The site on this Paenibacillaceae DUF192 domain-containing protein is rich in aromatic rings, spread over a helix and neighbouring loops and interspersed with basic side chains. A helical minibinder has to cover that uneven, oily surface while accommodating the polar groups around it. Every structure and binding outcome here comes from computation, not experiment.

Target sequence: MMLINRKTGKVLANDVRMARTFWSRFRGLMFTSEFRTGTALHIQPCQSIHTFFMRYSIDVLYLDSNLRVIAVEENVKPGKFGRIHSKASSVIELPIGKVYETKTEIGQEVQFHIHQI

Starting binder: MSPEERARELLREARRLAASARSEEQREGAEFLIRSIEEFLDEALPALSEEEAEGFARDAALILEALERQ

Co-folded model of the target and the binder:
């Protein structure tokens, strides 16, 4: 599954992992030593993040129910709490630099691509 | 103490911290824990192994301790 910025046409991730269960949503990327290039984590439902027990920094997109970016946080360090984004229905976590590389900004939409219809 | 009993204690502690928070960071973190612990107790616990439930309670306690030191 791929994640693409619809406005810029740039690829955010080639391998999107889903976190929809309690354990996966709470754990997220905790205790991992790296975020593999081309990977993203989509956490749903989600209105805030934490980076406790993470070993690296990340970029974060907050999405509404239409997959529109309503907030962006770049280079979020380990050991932080994110603010609650009341309009967010989900979050995308990305390797640092991906937001900049893809020119992703508030107001733009993202799109998932799967190989089945 | 079971992970469920520990989580209920942590919920009370997180609620106290949210009510008496001295910074936005403390309040936001306490509210995050409240939501996470409520979901653990209300929905997630039956699907977790004992070790997973113990892990959540330990991690939640560590986060709460860090918030209280702020």
């Amino acid at each position: 599954m791929m994640l693409i910025n619809r406005k810029t046409g740039k690829v955010l991730a080639n391998d999107v992992r889903m976190a929809r269960t309690f354990w996966s949503r709470f754990r997220g990327l905790m205790f991992t030593s790296e975020f593999r290039t081309g990977t993203a984590l989509h956490i749903q439902p989600c209105q805030s993040i934490h980076t406790f027990f993470m070993r690296y920094s990340i970029d974060v997109l907050y999405l509404d129910s239409n997959l529109r970016v309503i907030a962006v946080e770049e280079n979020v360090k380990p050991g932080k709490f994110g603010r609650i984004h009341s309009k967010a229905s989900s979050v995308i976590e990305l390797p640092i630099g991906k937001v900049y590389e893809t020119k992703t900004e508030i107001g733009q939409e993202v799109q998932f691509h799967i190989h089945q219809i | 103490m079971s992970p469920e009993e520990r989580a209920r204690e942590l919920l009370r502690e997180a609620r106290r911290l949210a009510a008496s928070a001295r910074s936005e960071e403390q309040r936001e973190g306490a509210e995050f824990l409240i939501r996470s612990i409520e979901e653990f107790l209300d929905e997630a616990l039956p699907a977790l192994s004992e070790e997973e439930a113990e892990g959540f309670a330990r991690d939640a306690a560590l986060i709460l301790e860090a918030l209280e030191r702020q």

The 70-residue binder meets the target through its second and third helices. Each trial is compared with the incumbent, the best design so far, which stays in place unless a variant improves on it.

## Trial 1: Position 63

I63T makes predicted binding much weaker. In the incumbent, Ile63 on helix 3 lies against the target's Phe26, Phe52 and Phe53, whereas the variant cannot be placed reliably. Threonine is also branched, but it is smaller and carries a hydroxyl, which probably suits these rings poorly.

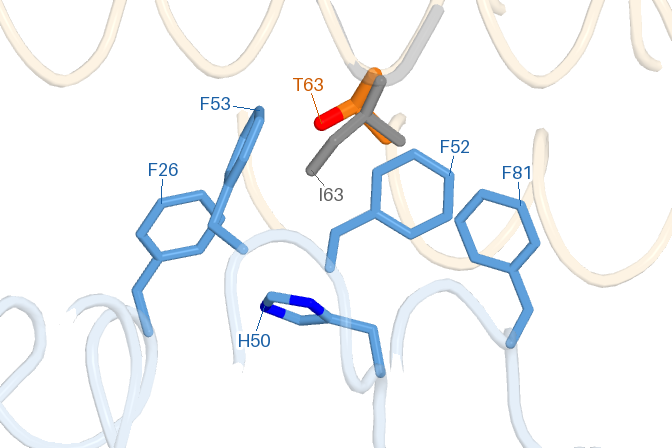
I63T overlaid on the incumbent's pose, with the old side chain gray, the new one orange, and target residues including Phe26, Phe52 and Phe53 blue. Only one of the repeated predictions is pictured each time, with dashes for its possible hydrogen bonds; the text counts only contacts that most of the models share.

## Trial 2: Position 32

With F32N, predicted affinity is far lower. The binder's Phe32, on helix 2, rests on the target's Phe26 and His50, and no dependable binding mode emerges without it. A short polar amide presumably cannot replace the ring's broad packing surface.

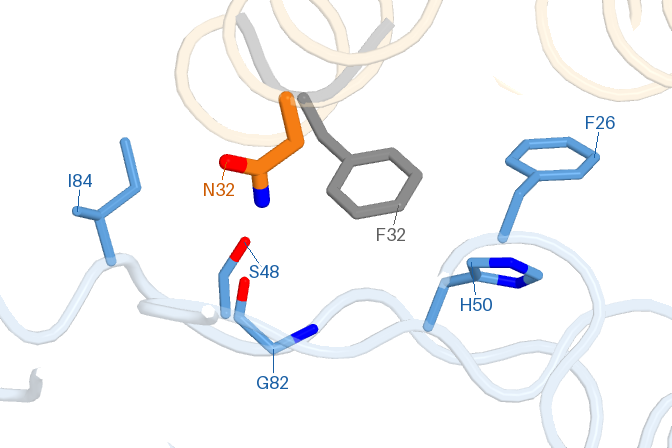
F32N superimposed on the incumbent's pose near the target's Phe26 and His50.

## Trial 3: Positions 28, 48 and 63

E28M, L48Y and I63K together are predicted to impair binding severely, leaving the complex poorly defined. Of the binder residues replaced, only Ile63 has steady target contacts. Burying lysine's charge among phenylalanines is a plausible cause, although the mutations are not separated.

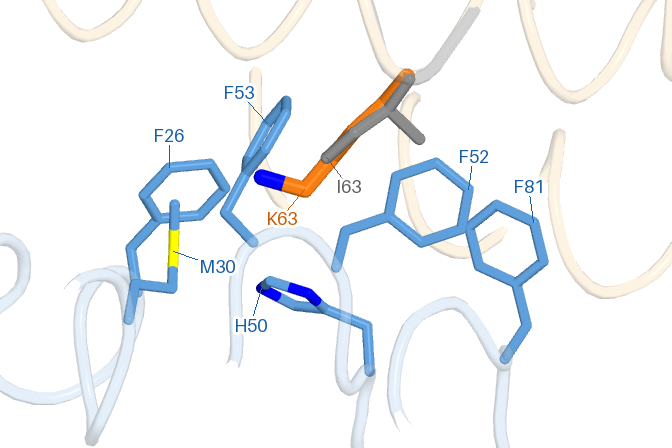
I63K overlaid on the incumbent's pose beside the target's Phe26, Phe52 and Phe53.

## Trial 4: Positions 48, 63 and 67

The variant carrying L48E, I63D and L67F is much less likely to bind, by the model, and its placement is uncertain. It puts a carboxylate where the binder's Ile63 meets aromatic rings, and a bulkier group where its Leu67 touches the target's Phe81. Either could be costly, as could the new charge in the binder's loop.

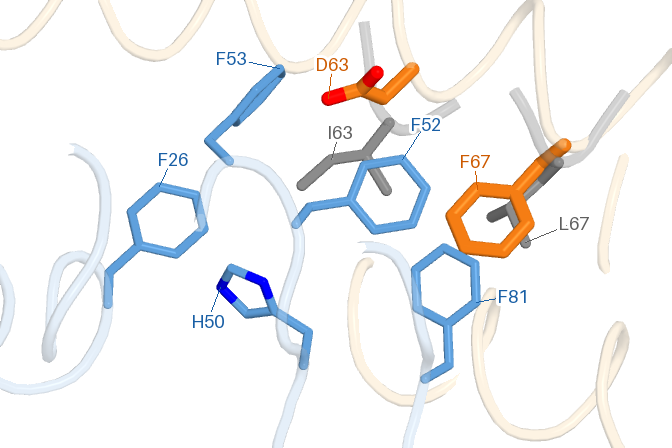
I63D and L67F on the incumbent's pose, with the target's Phe26, Phe52, Phe53 and Phe81.

## Trial 5: Position 36

After S36V, the modelled interaction gets much weaker. Ser36 on helix 2 sits against the target's Phe26, while the valine variant finds no convincing arrangement. Although more hydrophobic, valine may be too wide for this spot, and it is not a strong helix former.

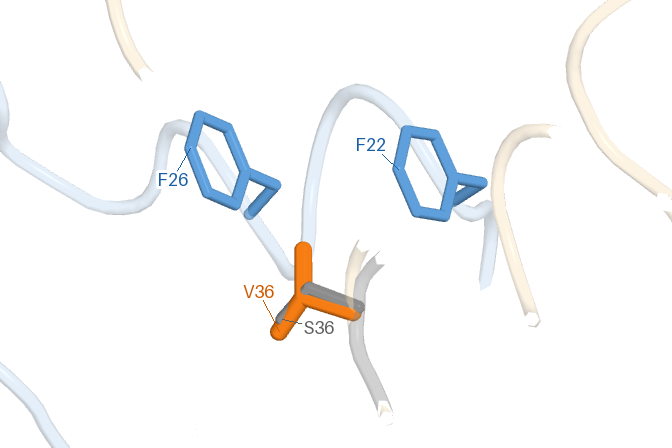
S36V superimposed on the incumbent's pose beside the target's Phe22 and Phe26.

## Trial 6: Positions 32, 44 and 63

Combining F32M, A44R and I63Y lowers predicted affinity sharply and leaves the binding geometry unresolved. All three alter binder residues that touch the target. Position 32 loses its ring, a long charged chain replaces the alanine beside the target's Phe22, and position 63 grows considerably. No single mutation can be blamed.

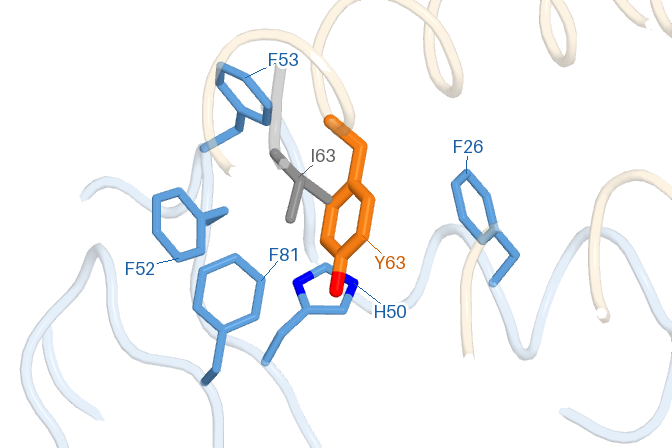
I63Y with target residues including Phe26, Phe52 and Phe53.

## Trial 7: Position 29

G29W is predicted to impair binding greatly. Gly29 on helix 2 only grazes the target's Phe81, and the tryptophan variant has no trustworthy orientation. What looks like room for a ring may instead be a close approach that depends on a very small residue.

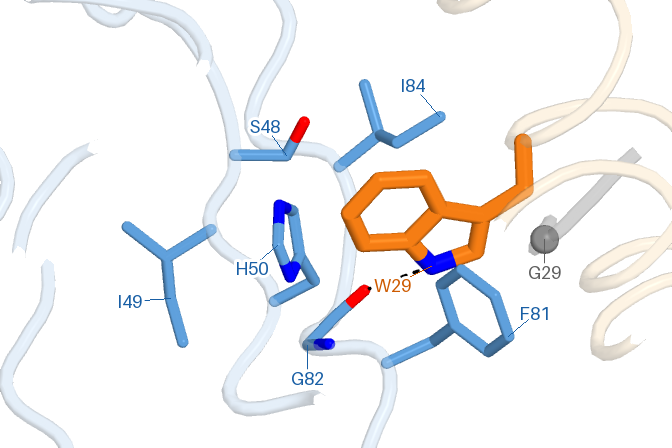
G29W near the target's His50, Phe81, Gly82 and Ile84.

## Trial 8: Position 39

Predicted binding is weaker with E39K. Glu39 on helix 2 lies against the target's Phe22 and forms a salt bridge with its Arg25. The variant's position is uncertain, but lysine cannot make that bridge and would probably repel the arginine.

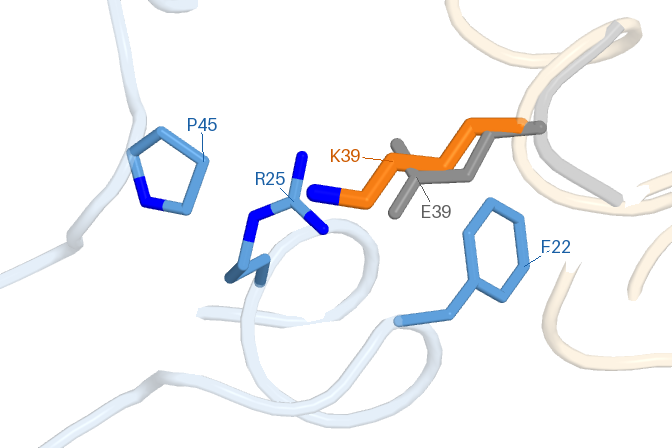
E39K overlaid on the incumbent's pose near the target's Phe22 and Arg25.

## Trial 9: Position 28

E28L makes predicted affinity much higher and is carried forward in a new incumbent. Glu28 on helix 2 has no consistent partner, whereas leucine reaches the target's Phe81 and Arg83, plausibly burying nonpolar surface on the ring and the arginine's stem. The binder's Glu25 also gains a hydrogen bond to the target's Phe81 backbone. Its Asp59 picks up the target's Met30, while its Ser36 loses contact with the target's Phe26.

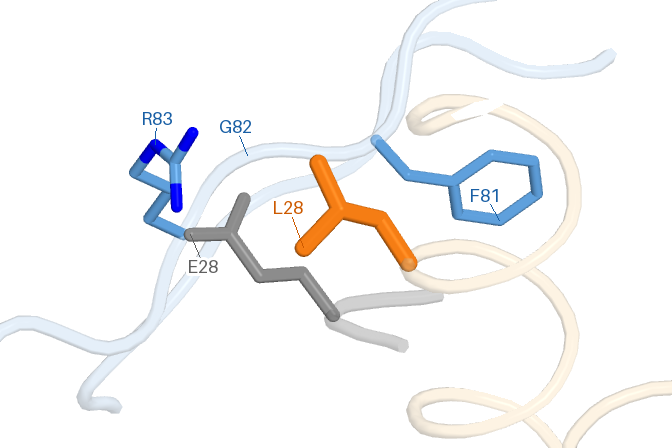
E28L beside the target's Phe81, Gly82 and Arg83.

## Trial 10: Position 56

F56L leaves the binder far less likely to bind, by the model. Phe56 on helix 3 spans the target's Phe22, Trp23 and Phe26, and the leucine variant does not settle into a clear complex. Hydrophobicity alone seems insufficient here, and the ring's size and flatness probably matter.

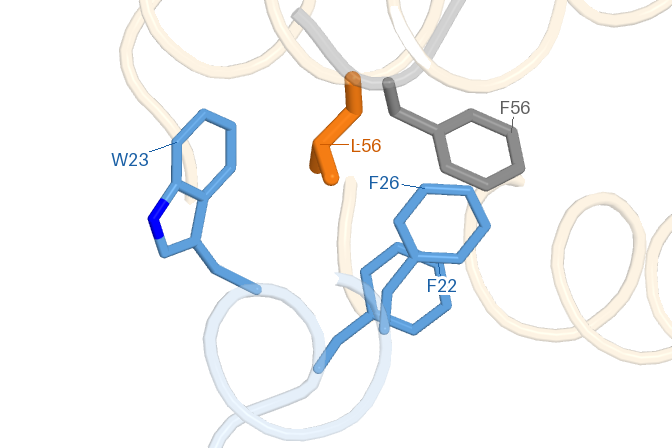
F56L with the target's Phe22, Trp23 and Phe26.

## Trial 11: Position 62

The modelled interaction gets much weaker with L62Q. On helix 3, both leucine and glutamine touch the target's Phe53, so the contacts alone do not explain the drop. A polar amide may simply be a poorer cover for that ring.

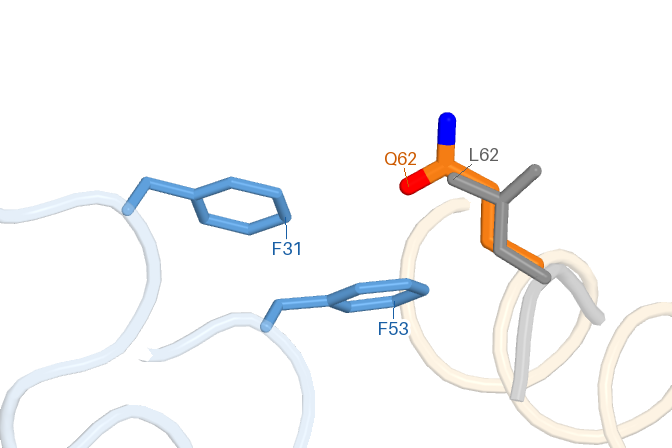
L62Q beside the target's Phe31 and Phe53.

## Trial 12: Positions 24, 39 and 48

E24Q, E39T and L48F give far lower predicted affinity, with no reliable docking arrangement. The binder's Glu24 has no steady contact to lose, but its Leu48 now touches the target's Phe22, and threonine at 39 cannot form the salt bridge to the target's Arg25. Losing the bridge fits the E39K result, though the larger loop residue could also contribute.

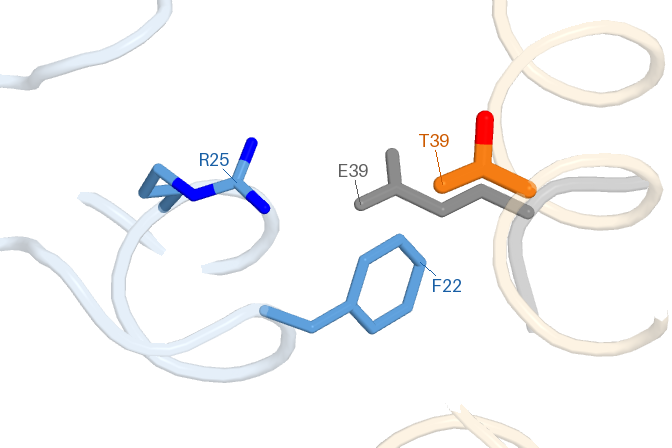
E39T near the target's Phe22 and Arg25.

## Trial 13: Positions 25, 56 and 63

With E25N, F56L and I63L, predicted binding is much weaker. The binder's Asn25 keeps the old contacts and adds a hydrogen bond to the target's Gly79 backbone. Leucine at 56 touches the same target rings as before, and leucine at 63 trades the target's Phe81 for Met30. Elsewhere, the binder's Leu33 and Ser36 gain the target's Phe26, while its Leu48 and Asp59 lose their packing. F56L is a likely contributor given its effect alone, and retaining contacts evidently does not guarantee a good fit.

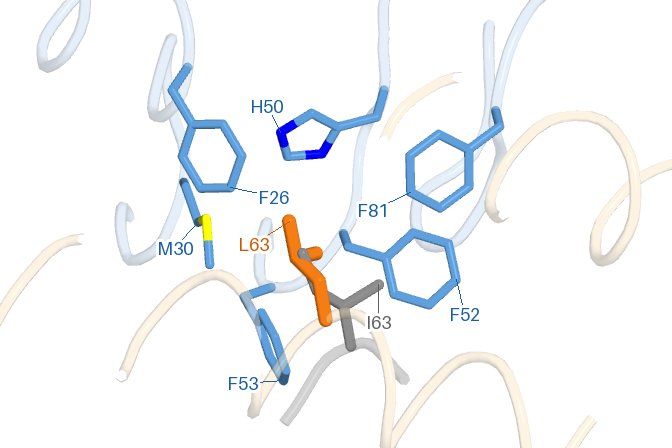
I63L among the target's Phe26, Met30, Phe52, Phe53 and Phe81.

## Trial 14: Position 25

E25Q is predicted to improve binding and joins E28L in the incumbent. Like glutamate, glutamine at this helix 2 position lies against the target's Lys80 and hydrogen-bonds to its Phe81 backbone. The unchanged contacts leave the gain unexplained, though a neutral amide may cost less to strip of water.

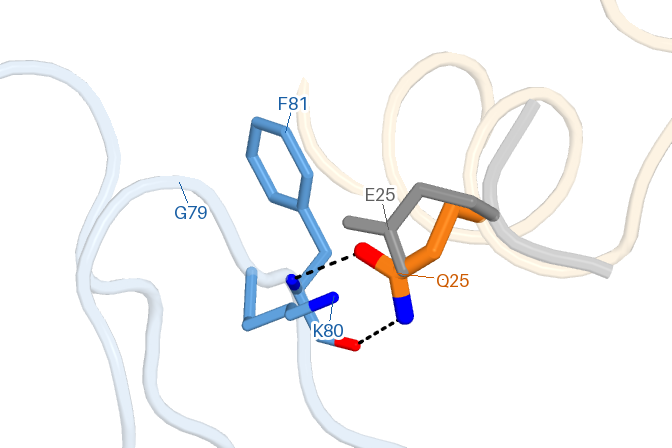
E25Q beside the target's Gly79, Lys80 and Phe81.

## Trial 15: Positions 13, 47 and 60

E13R, A47E and A60V leave predicted affinity about the same and are not kept. Binder positions 13 and 47 make no steady target contact before or after. Valine at 60, on helix 3, meets the target's Phe26 more fully than alanine does, but the binder's Ile63 loses that ring, perhaps offsetting any benefit. The binder's Leu28 also regains contact with the target's Arg83.

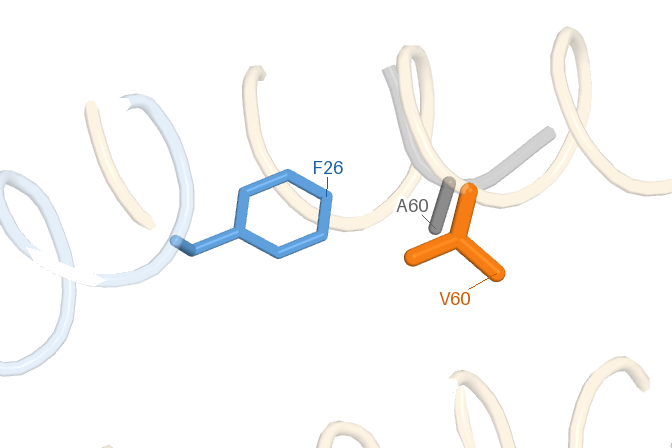
A60V next to the target's Phe26.

## Trial 16: Positions 47, 48 and 59

Predicted binding is stronger with A47E, L48M and D59I, and all three enter the incumbent. The binder's Glu47 has no steady partner, while methionine in its loop keeps the target's Phe22 and adds Trp23. On helix 3, aspartate at 59 touches the target's Phe26 and Met30, and isoleucine extends this to Trp23, Phe31 and Phe53. Replacing a charge in such oily surroundings is an attractive explanation, but no mutation is isolated.

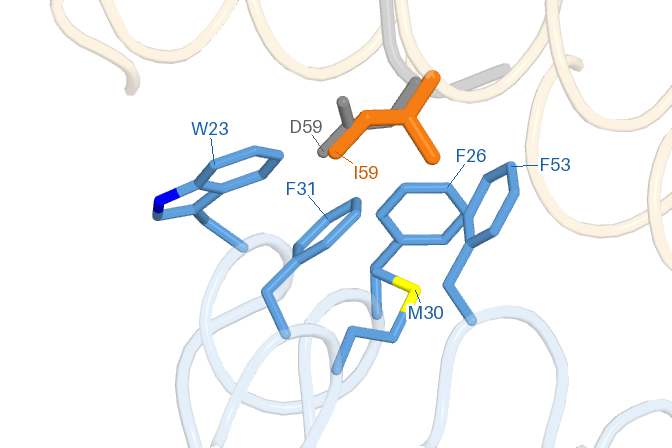
D59I among the target's Trp23, Phe26, Met30, Phe31 and Phe53.

## Trial 17: Position 60

A60V alone leaves the modelled interaction essentially unchanged, so the incumbent stands. Valine again turns a glancing touch on the target's Phe26 into closer packing. With other binder residues already around that ring, there may be little left to gain.

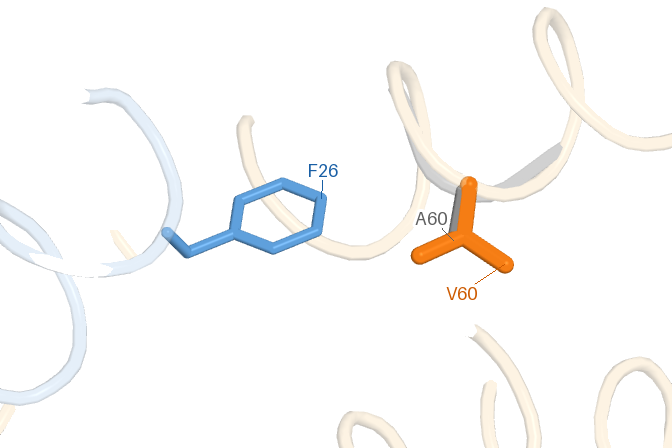
A60V beside the target's Phe26.

## What the target wants

The best design comes from trial 16 and carries E25Q, E28L, A47E, L48M and D59I. Its interface is modelled with confidence, and its predicted binding is far stronger than the starting design's.

Final binder: MSPEERARELLREARRLAASARSEQQRLGAEFLIRSIEEFLDEALPEMSEEEAEGFARIAALILEALERQ

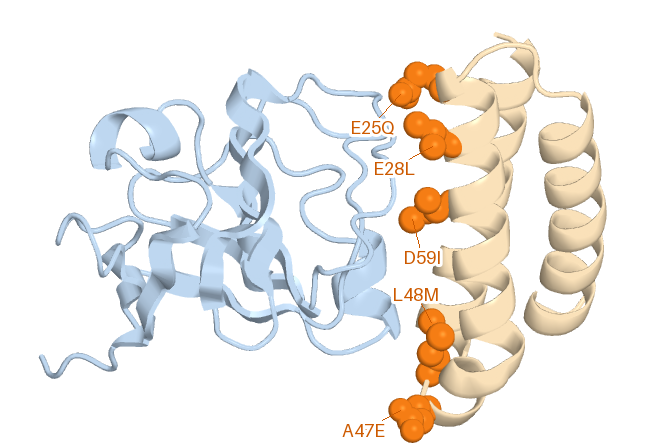
The final complex, with the target pale blue, the binder pale orange and side chains that differ from the start as orange spheres.

The predictions favor a closely fitted nonpolar face. On the binder, that means phenylalanine at 32 and 56 around the target's Phe26, Leu62 against the target's Phe53, and Ile63 among the target's Phe52, Phe53 and Phe81. Leucine at binder position 28 extends this face over Phe81 and gives the largest predicted gain. Binder residues Ile59 and Met48 broaden coverage around the target's Trp23, though they are supported only in combination.

Among polar groups, the predictions favor the binder's Glu39 opposite the target's Arg25, and glutamine at binder position 25 bonding to the target's Phe81 backbone. They disfavor polar replacements at binder positions 32, 62 and 63, leucine at 56, charge reversal at 39, and added bulk at 29 or 36, where the small Gly29 and Ser36 appear to fit best.